# Reading the interface of a minibinder against the MscS C-terminal domain

The starting design was a 70-residue minibinder that laid its first and third helices against the C-terminal domain of a bacterial MscS-type mechanosensitive channel protein. Every structure and binding effect here was predicted by computation, not measured.

Target: MPNGEIKVASNLSKFFARVNLNIGIAYNSDLEKVIRVVNKVGNQLAEDKNWKEMIIKPLQFLRVDDFGDSAIIIKILGETKPIKQWDVAGEFRKRLKIAFDKNGIEIPFPQRVIHQAE

Starting binder: SDAAEIKKVARIFKKVSRLVKKLFKEKKLTKSIVDKILKAAKKELKKFKHFKVYSKILEVYLRQQLALAQ

Backbone model:
């Protein structure tokens, strides 16, 4: 596939927005549990009748991205309709915090939604 | 204590991260090098109470960085 077709892909922002979240978790966290909880919250939000029509790809765990002084940084990625990314990200963060609390997963440092792909 | 342990573990992980980022930029991150980094880091981590947890996090990180480097 020739890479010269990138111009067509650059117009896709008209049809979707990316949600790209960096979340800190404690170094002694059970990573397999974290992944399951993140993905469950993402799927449940995408299946919620009040939110599903805004969401194109459910928010899911992408990778362990970096290491800070008190937290490891995980990256969570999803896609929404244009302009809906902030509402969806906000609701996801709220539900994730509740789910992390219920599952004993500590967030030692608050994360901000920044560096969205545009 | 867990706080003191985490501080030492974070230092090890940040050292690994800096090395991986350098090798990634230079297009020198290979499976052989990742295996060596993981082996060396696990050796340093074995003395810690939560060794299995730290080892798993590092394994996931390194495998994902290797996949991105392909």
């Amino acid at each position: 596939m020739p890479n010269g077709e990138i111009k067509v892909a650059s117009n896709l922002s008209k049809f979707f927005a990316r949600v790209n979240l960096n979340i800190g978790i404690a170094y002694n966290s059970d990573l397999e549990k974290v992944i399951r909880v993140v993905n469950k919250v993402g799927n449940q939000l995408a299946e919620d009748k009040n939110w599903k029509e805004m969401i194109i790809k459910p928010l899911q765990f992408l990778r362990v991205d970096d290491f800070g002084d008190s937290a490891i940084i995980i990256k969570i990625l999803g896609e929404t309709k244009p302009i809906k990314q902030w509402d969806v990200a906000g609701e996801f963060r709220k539900r994730l915090k509740i789910a992390f609390d219920k599952n004993g997963i500590e967030i030692p440092f608050p994360q901000r939604v920044i560096h969205q792909a545009e | 204590s867990d706080a003191a342990e985490i501080k030492k573990v974070a230092r090890i992980f940040k050292k690994v991260s800096r090395l991986v980022k350098k090798l990634f930029k230079e297009k020198k991150l290979t499976k052989s090098i990742v295996d060596k980094i993981l082996k060396a880091a696990k050796k340093e981590l074995k003395k810690f109470k939560h060794f299995k947890v730290y080892s798993k996090i590092l394994e996931v990180y390194l495998r994902q960085q290797l996949a991105l480097a392909q």

Helix 1 covered the target's Tyr27 and Phe67 and paired two lysines with its Asp66 and Asp69. Helix 3 ran from target Asn28 past Leu31 to the strand carrying Arg63 and Val64. Each mutant was built on the best design so far, the incumbent, and compared with it. Edits always refer to the binder.

## Both helices and the target's strands

My read on Ala10Arg + Gln64Leu was a large loss in predicted affinity. Arg10 in helix 1 added a salt bridge to target Asp69, but Leu64 in helix 3 gave up glutamine's hydrogen bonds to the backbone of target Leu62 and Val64, resting against Phe61 instead. Helix 1 also lost its links to target Asp66. The lost polar contacts may have outweighed the new one.

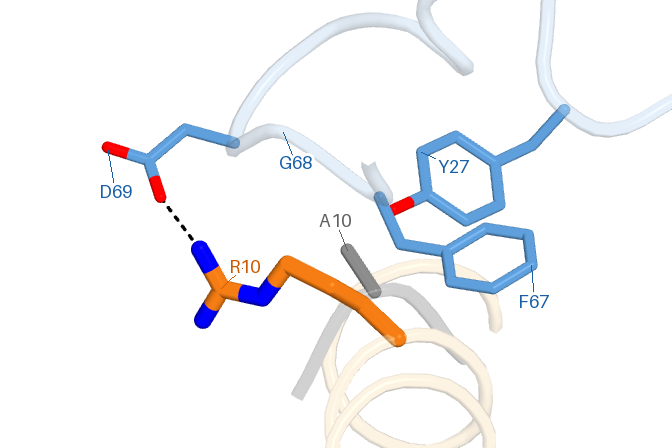
Ala10Arg, with the old side chain gray, the new one orange, and target Tyr27, Phe67 and Asp69 blue. Each close-up shows one of several predicted models, with close polar atoms joined by dashes; the text follows the consensus of the predictions, so the two can differ.

The predicted effect of Lys22Arg + Ile57Thr on binding was neutral. Position 22 in helix 1 had no consistent target partner either way. In helix 3, the smaller threonine kept isoleucine's contact with target Ile72 and let go of Leu31, apparently at little cost. The starting design remained the incumbent.

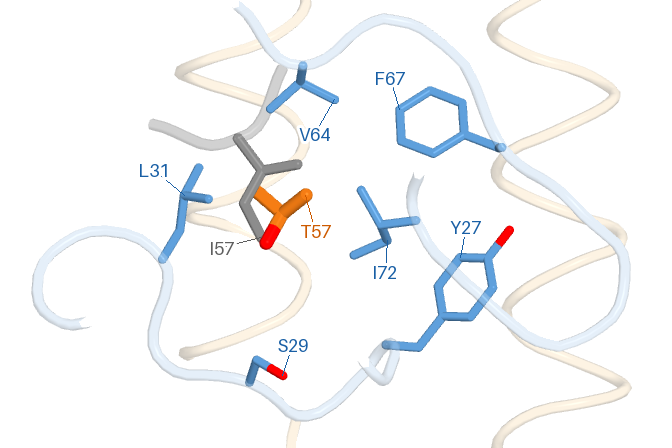
Ile57Thr among target Leu31, Phe67 and Ile72.

Set against the incumbent, His50Tyr + Val60Tyr was predicted to bind better. Loop residue 50 lay against target Asn28 before and after. In helix 3, Val60 had reached only target Leu31, whereas tyrosine spread across Leu31, Ile35, Phe61 and Val64. Covering that hydrophobic patch was the likeliest explanation, though neither edit was tested alone. The gain came despite binder Lys56 losing its salt bridge to target Glu32, and both edits were carried forward.

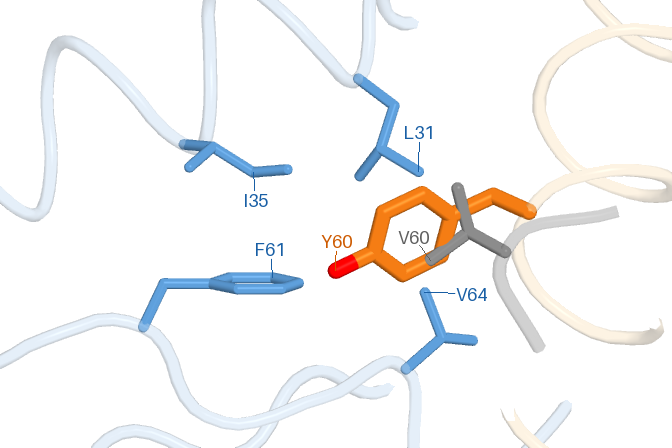
Val60Tyr with target Leu31, Ile35, Phe61 and Val64.

## Around target Tyr27, Asn28 and Phe67

For Phe13Met + Lys14His, the computed verdict was unfavorable. Methionine still touched target Tyr27 and Phe67 from helix 1, as phenylalanine had. His14 exchanged lysine's packing against target Phe67 and salt bridge to Asp69 for a hydrogen bond to the Phe67 backbone. A mostly uncharged histidine plausibly suited that acidic loop less well.

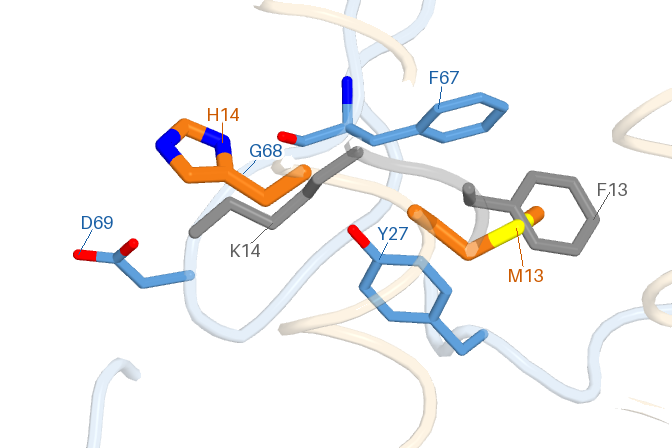
Phe13Met + Lys14His beside target Tyr27, Phe67 and Asp69.

I read Phe13Ile + Tyr50Gln as making no real difference to predicted affinity, and it was not kept. Isoleucine retained both aromatic partners, target Tyr27 and Phe67, suggesting that position 13 could do without a ring. Gln50 stayed against target Asn28 and added a hydrogen bond to it, which could have masked a small cost.

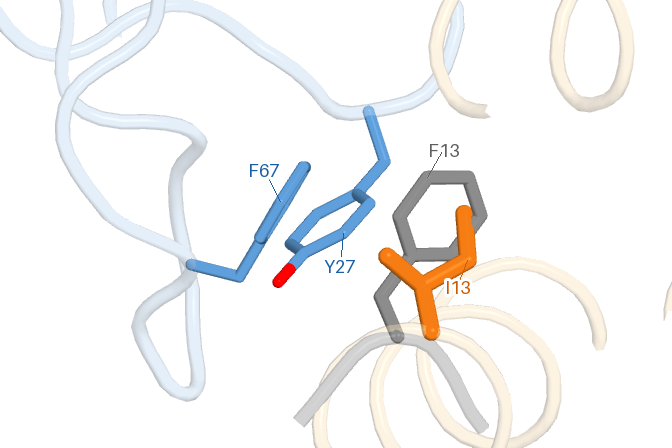
Phe13Ile with target Tyr27 and Phe67.

Judged against the incumbent, Val53Met + Gln64Phe had a neutral effect on modelled binding. The longer methionine in helix 3 extended from target Asn28 to Ser29 and Asp30. Phe64 stayed against target Arg63 but could not make glutamine's hydrogen bond to the Val64 backbone. Gain and loss may have cancelled, and neither edit was retained.

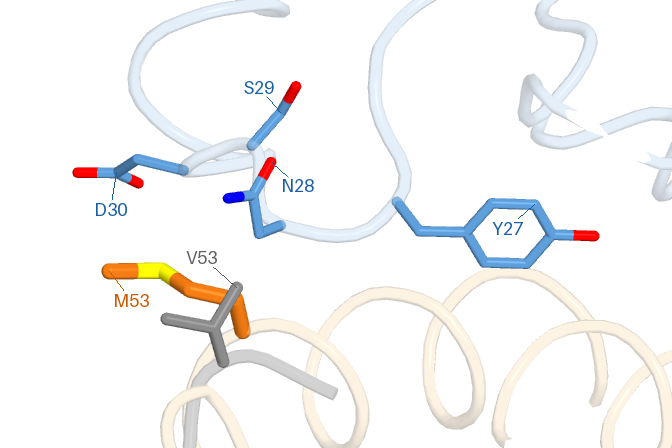
Val53Met alongside target Asn28, Ser29 and Asp30.

## The target's strand from Phe61 to Phe67

The Tyr61His + Gln64Glu mutant came out far inferior in predicted binding. Tyr61 in helix 3 had spanned target Val64 and Phe67, while histidine reached only Phe67. Glu64 merely grazed target Leu62 and Arg63, and the hydrogen bond to the Val64 backbone disappeared. Glutamate lacks glutamine's amide donor, and the nearby arginine gave it no salt bridge in return.

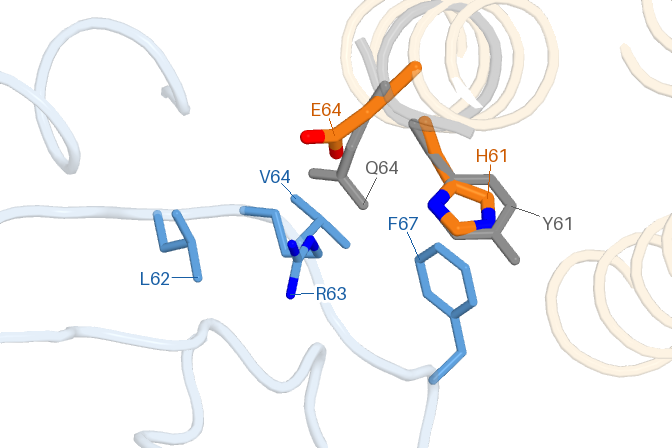
Tyr61His + Gln64Glu with target Leu62, Arg63, Val64 and Phe67.

Looking at Lys21Leu + Val53Ile, the predicted binding verdict was neutral, so the incumbent stood. Leu21 in helix 1 abandoned the salt bridge to target Asp66, and Ile53 touched target Asn28 just as valine had. That bridge seemed dispensable, as solvent-exposed ion pairs often are.

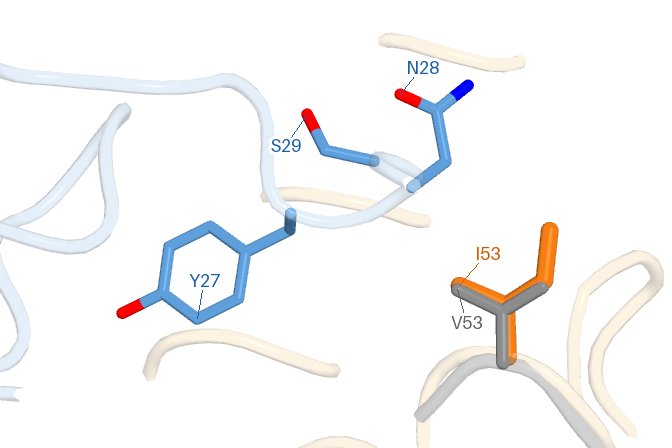
Val53Ile near target Tyr27, Asn28 and Ser29.

My read on Phe13Trp + Tyr50Arg was a steep drop in expected affinity. Tryptophan kept target Tyr27 and Phe67 and added Ile72, while Arg50 remained against target Asn28. However, binder Ser17 came off target Phe67, and binder Val53 off Asn28. The bulkier ring may have displaced its neighbours, although the arginine could also have been responsible.

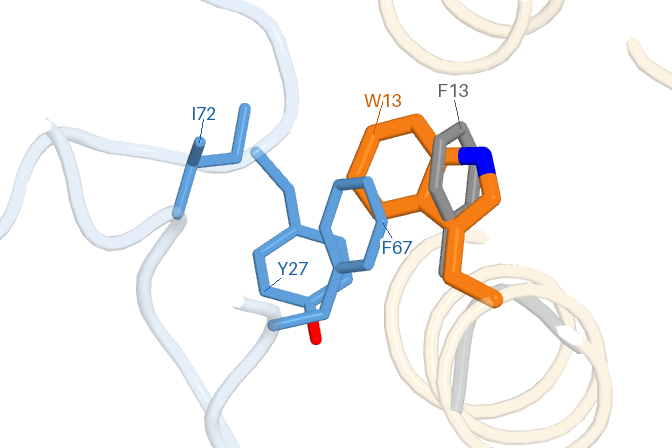
Phe13Trp with target Tyr27, Phe67 and Ile72.

The effect of Tyr60Trp + Gln64Ile was a large reduction in computed binding. Trp60 still covered target Leu31, Ile35 and Phe61 but missed Val64. Ile64 kept target Arg63 while losing both the packing and the backbone hydrogen bond at Val64. Both edits thus withdrew from the same strand residue, which probably loosened helix 3.

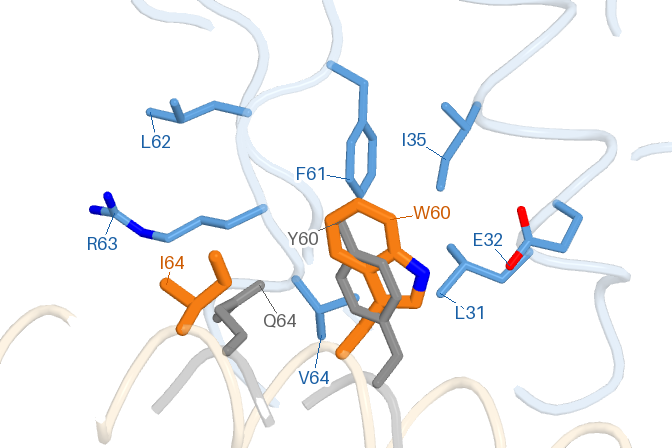
Tyr60Trp + Gln64Ile among target Leu31, Ile35, Phe61, Arg63 and Val64.

## Helix 1 and the target's loops

Compared with the incumbent, Phe13Tyr + Ser17Gln was predicted to be the inferior binder. Tyr13 retained target Tyr27 and Phe67. Gln17 stayed on Phe67 and gained a hydrogen bond to target Asp66, which lost its salbridge partner, binder Lys21. These contacts did not clearly explain the decline, though a hydroxyl in a hydrophobic site can be costly.

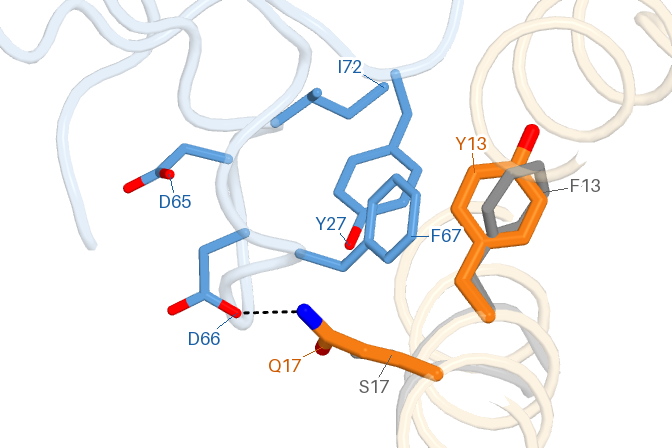
Phe13Tyr + Ser17Gln beside target Tyr27, Asp66 and Phe67.

For Ile6Trp + Lys14Tyr, the modelled verdict was strongly unfavorable. Near the start of helix 1, tryptophan broadened isoleucine's contact with target Tyr27 to include Ala26 and Asn28. Tyr14 found no stable partner, forfeiting target Phe67 and the Asp69 salt bridge. As with His14, losing the positive charge was a reasonable suspect.

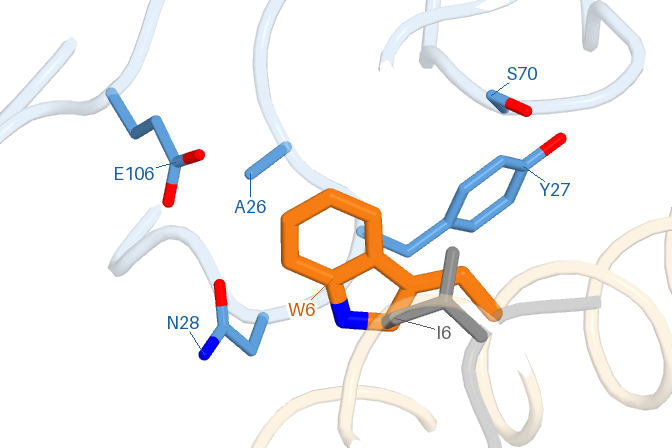
Ile6Trp with target Ala26, Tyr27 and Asn28.

I read Ala10Thr + Phe13Lys as a large loss in predicted affinity. Ala10 had touched target Tyr27 and Asp69, and Phe13 target Tyr27 and Phe67, but the mutant could not be placed reliably, so its contacts were unknown. Burying a charged lysine against those rings would probably be expensive.

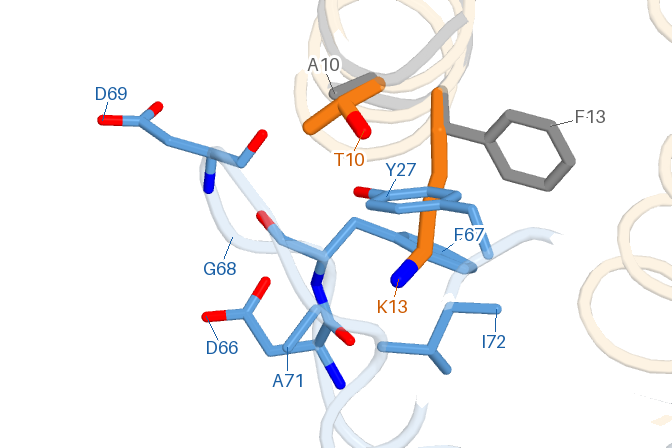
Ala10Thr + Phe13Lys laid onto the incumbent's pose, with target Tyr27, Phe67 and Asp69.

The effect of Ile6Thr + Ile57Thr on predicted binding was an improvement, and this mutant became the incumbent. Residue 6 moved from target Tyr27 to Ser70, a reasonable neighbour for a small polar side chain. Residue 57 went from packing against target Ile72 to only brushing Ser29, Leu31 and Ile72. Ile57Thr had earlier been part of a neutral pair, but in another background, so neither edit could be credited, and the contacts offered no clear cause.

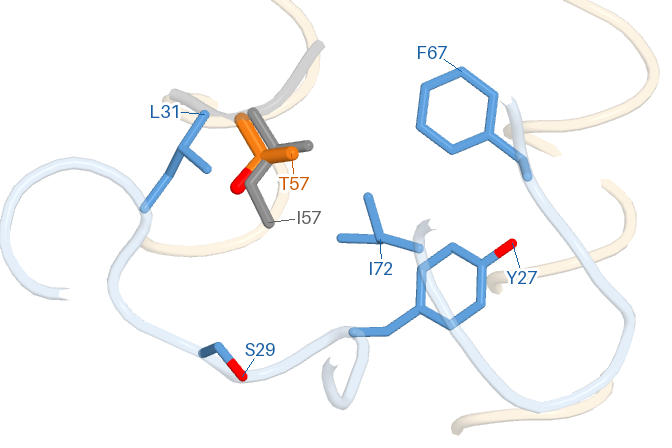
Ile57Thr with target Ser29, Leu31 and Ile72.

## From target Val64 to Asp69

Against the new incumbent, Tyr61Trp + Gln64Leu was computed to bind less well. Tryptophan preserved tyrosine's contacts with target Val64 and Phe67. Leucine kept target Arg63 but dropped the hydrogen bond to the Val64 backbone, and binder Tyr60 slipped off target Ile35. Either the missing bond or crowding by the larger ring could have contributed.

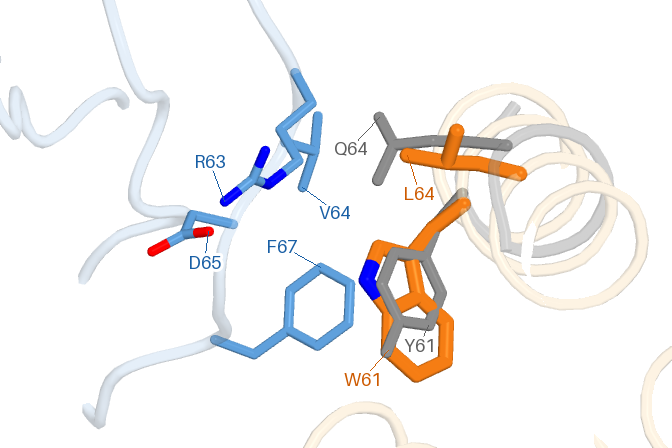
Tyr61Trp + Gln64Leu alongside target Arg63, Val64 and Phe67.

Looking at Ala10Val + Tyr61Leu, the predicted verdict was very unfavorable. Valine kept alanine's partners, target Tyr27 and Asp69, while Leu61 held target Phe67 but lost Val64, as His61 had. Binder Thr6, Val9 and Lys21 also lost contacts. The branched valine may have nudged helix 1 while leucine left the strand less covered.

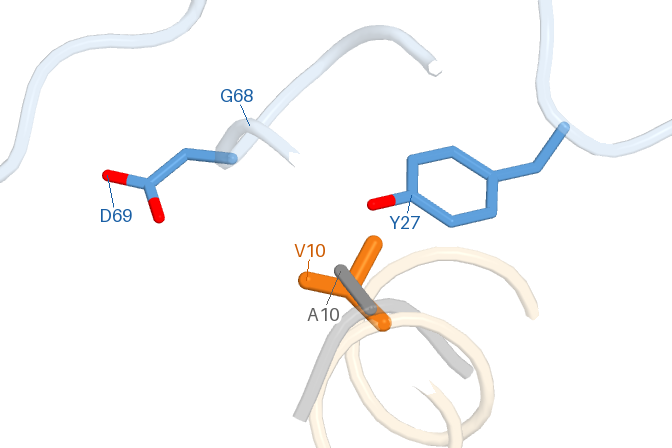
Ala10Val near target Tyr27, Gly68 and Asp69.

My read on Ala10Ser + Lys21Ile was no real change in expected affinity, and the incumbent stayed. Serine preserved alanine's packing and added a hydrogen bond to the backbone of target Asp69. Ile21 gave up the salt bridge to target Asp66, which again looked expendable.

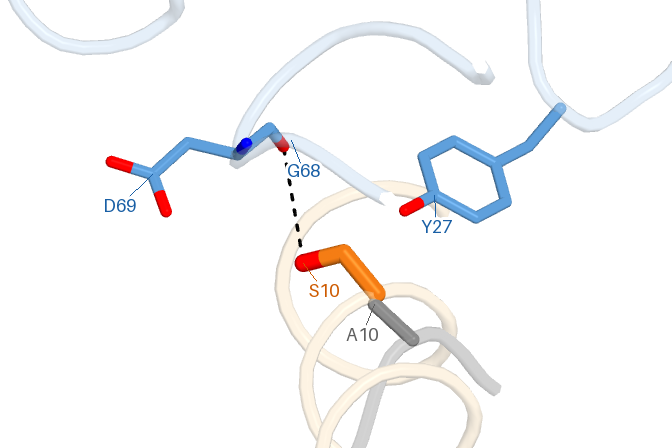
Ala10Ser with target Tyr27, Gly68 and Asp69.

The computed effect of Ala10His + Val53Thr was neutral, and it was not adopted. Histidine added target Gly68 to alanine's contacts, and Thr53 took valine's place against target Asn28. Binder Lys14 left target Phe67 and switched its salt bridge from Asp69 to Asp66, suggesting that either aspartate could satisfy its charge.

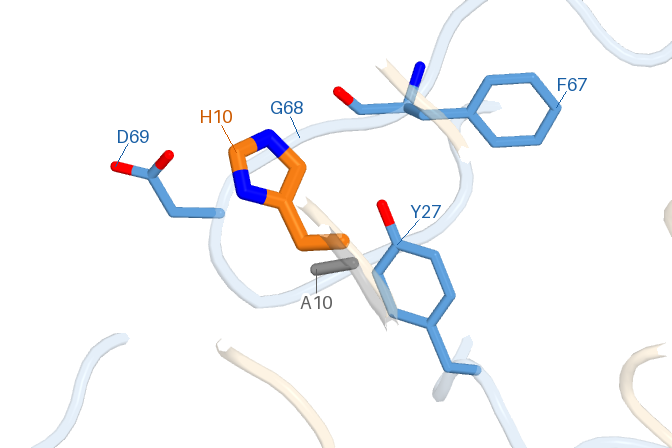
Ala10His beside target Tyr27, Phe67, Gly68 and Asp69.

## The interface as a whole

The best design carried Ile6Thr + His50Tyr + Ile57Thr + Val60Tyr. It was predicted to bind far better than the start, with a confidently modelled interface.

Final binder: SDAAETKKVARIFKKVSRLVKKLFKEKKLTKSIVDKILKAAKKELKKFKYFKVYSKTLEYYLRQQLALAQ

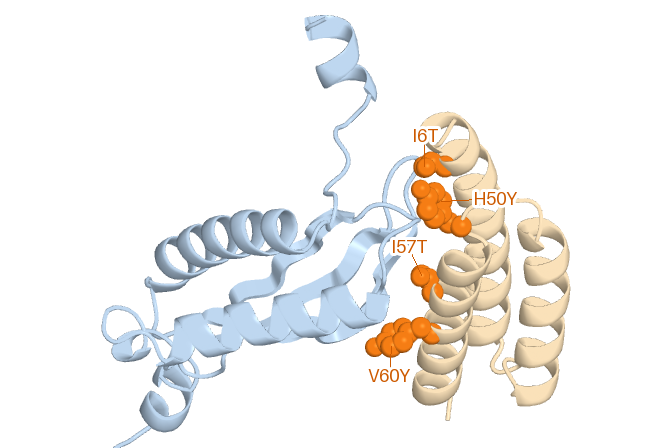
The final complex, with the target pale blue, the binder pale orange, and side chains that differ from the start as orange spheres.

Because edits came in pairs, the preferences at single positions were inferences. On helix 3, the predictions favored Tyr60 over the target's Leu31, Ile35, Phe61 and Val64, and Tyr61 across its Val64 and Phe67. Every mutant that replaced either tyrosine fell back. They also favored Gln64, whose amide bonded to the target's backbone. Of its replacements, only phenylalanine, paired with Val53Met, broke even.

On helix 1, the predictions favored a hydrophobic phenylalanine or isoleucine at 13 against target Tyr27 and Phe67, and a positive Lys14 near the target's aspartates. Mutants with methionine, tyrosine, tryptophan or lysine at 13 all declined. Position 10 accepted alanine, serine or histidine, whereas valine, threonine and arginine appeared only in heavy losses. Threonines at 6 and 57 were favored together, and binder positions 21 and 53 were forgiving.

Overall, the predictions favored covering the target's hydrophobic patches while keeping the backbone hydrogen bond and the Lys14 charge. They argued against adding bulk for its own sake: every tryptophan mutant lost ground, even when the ring touched more of the target.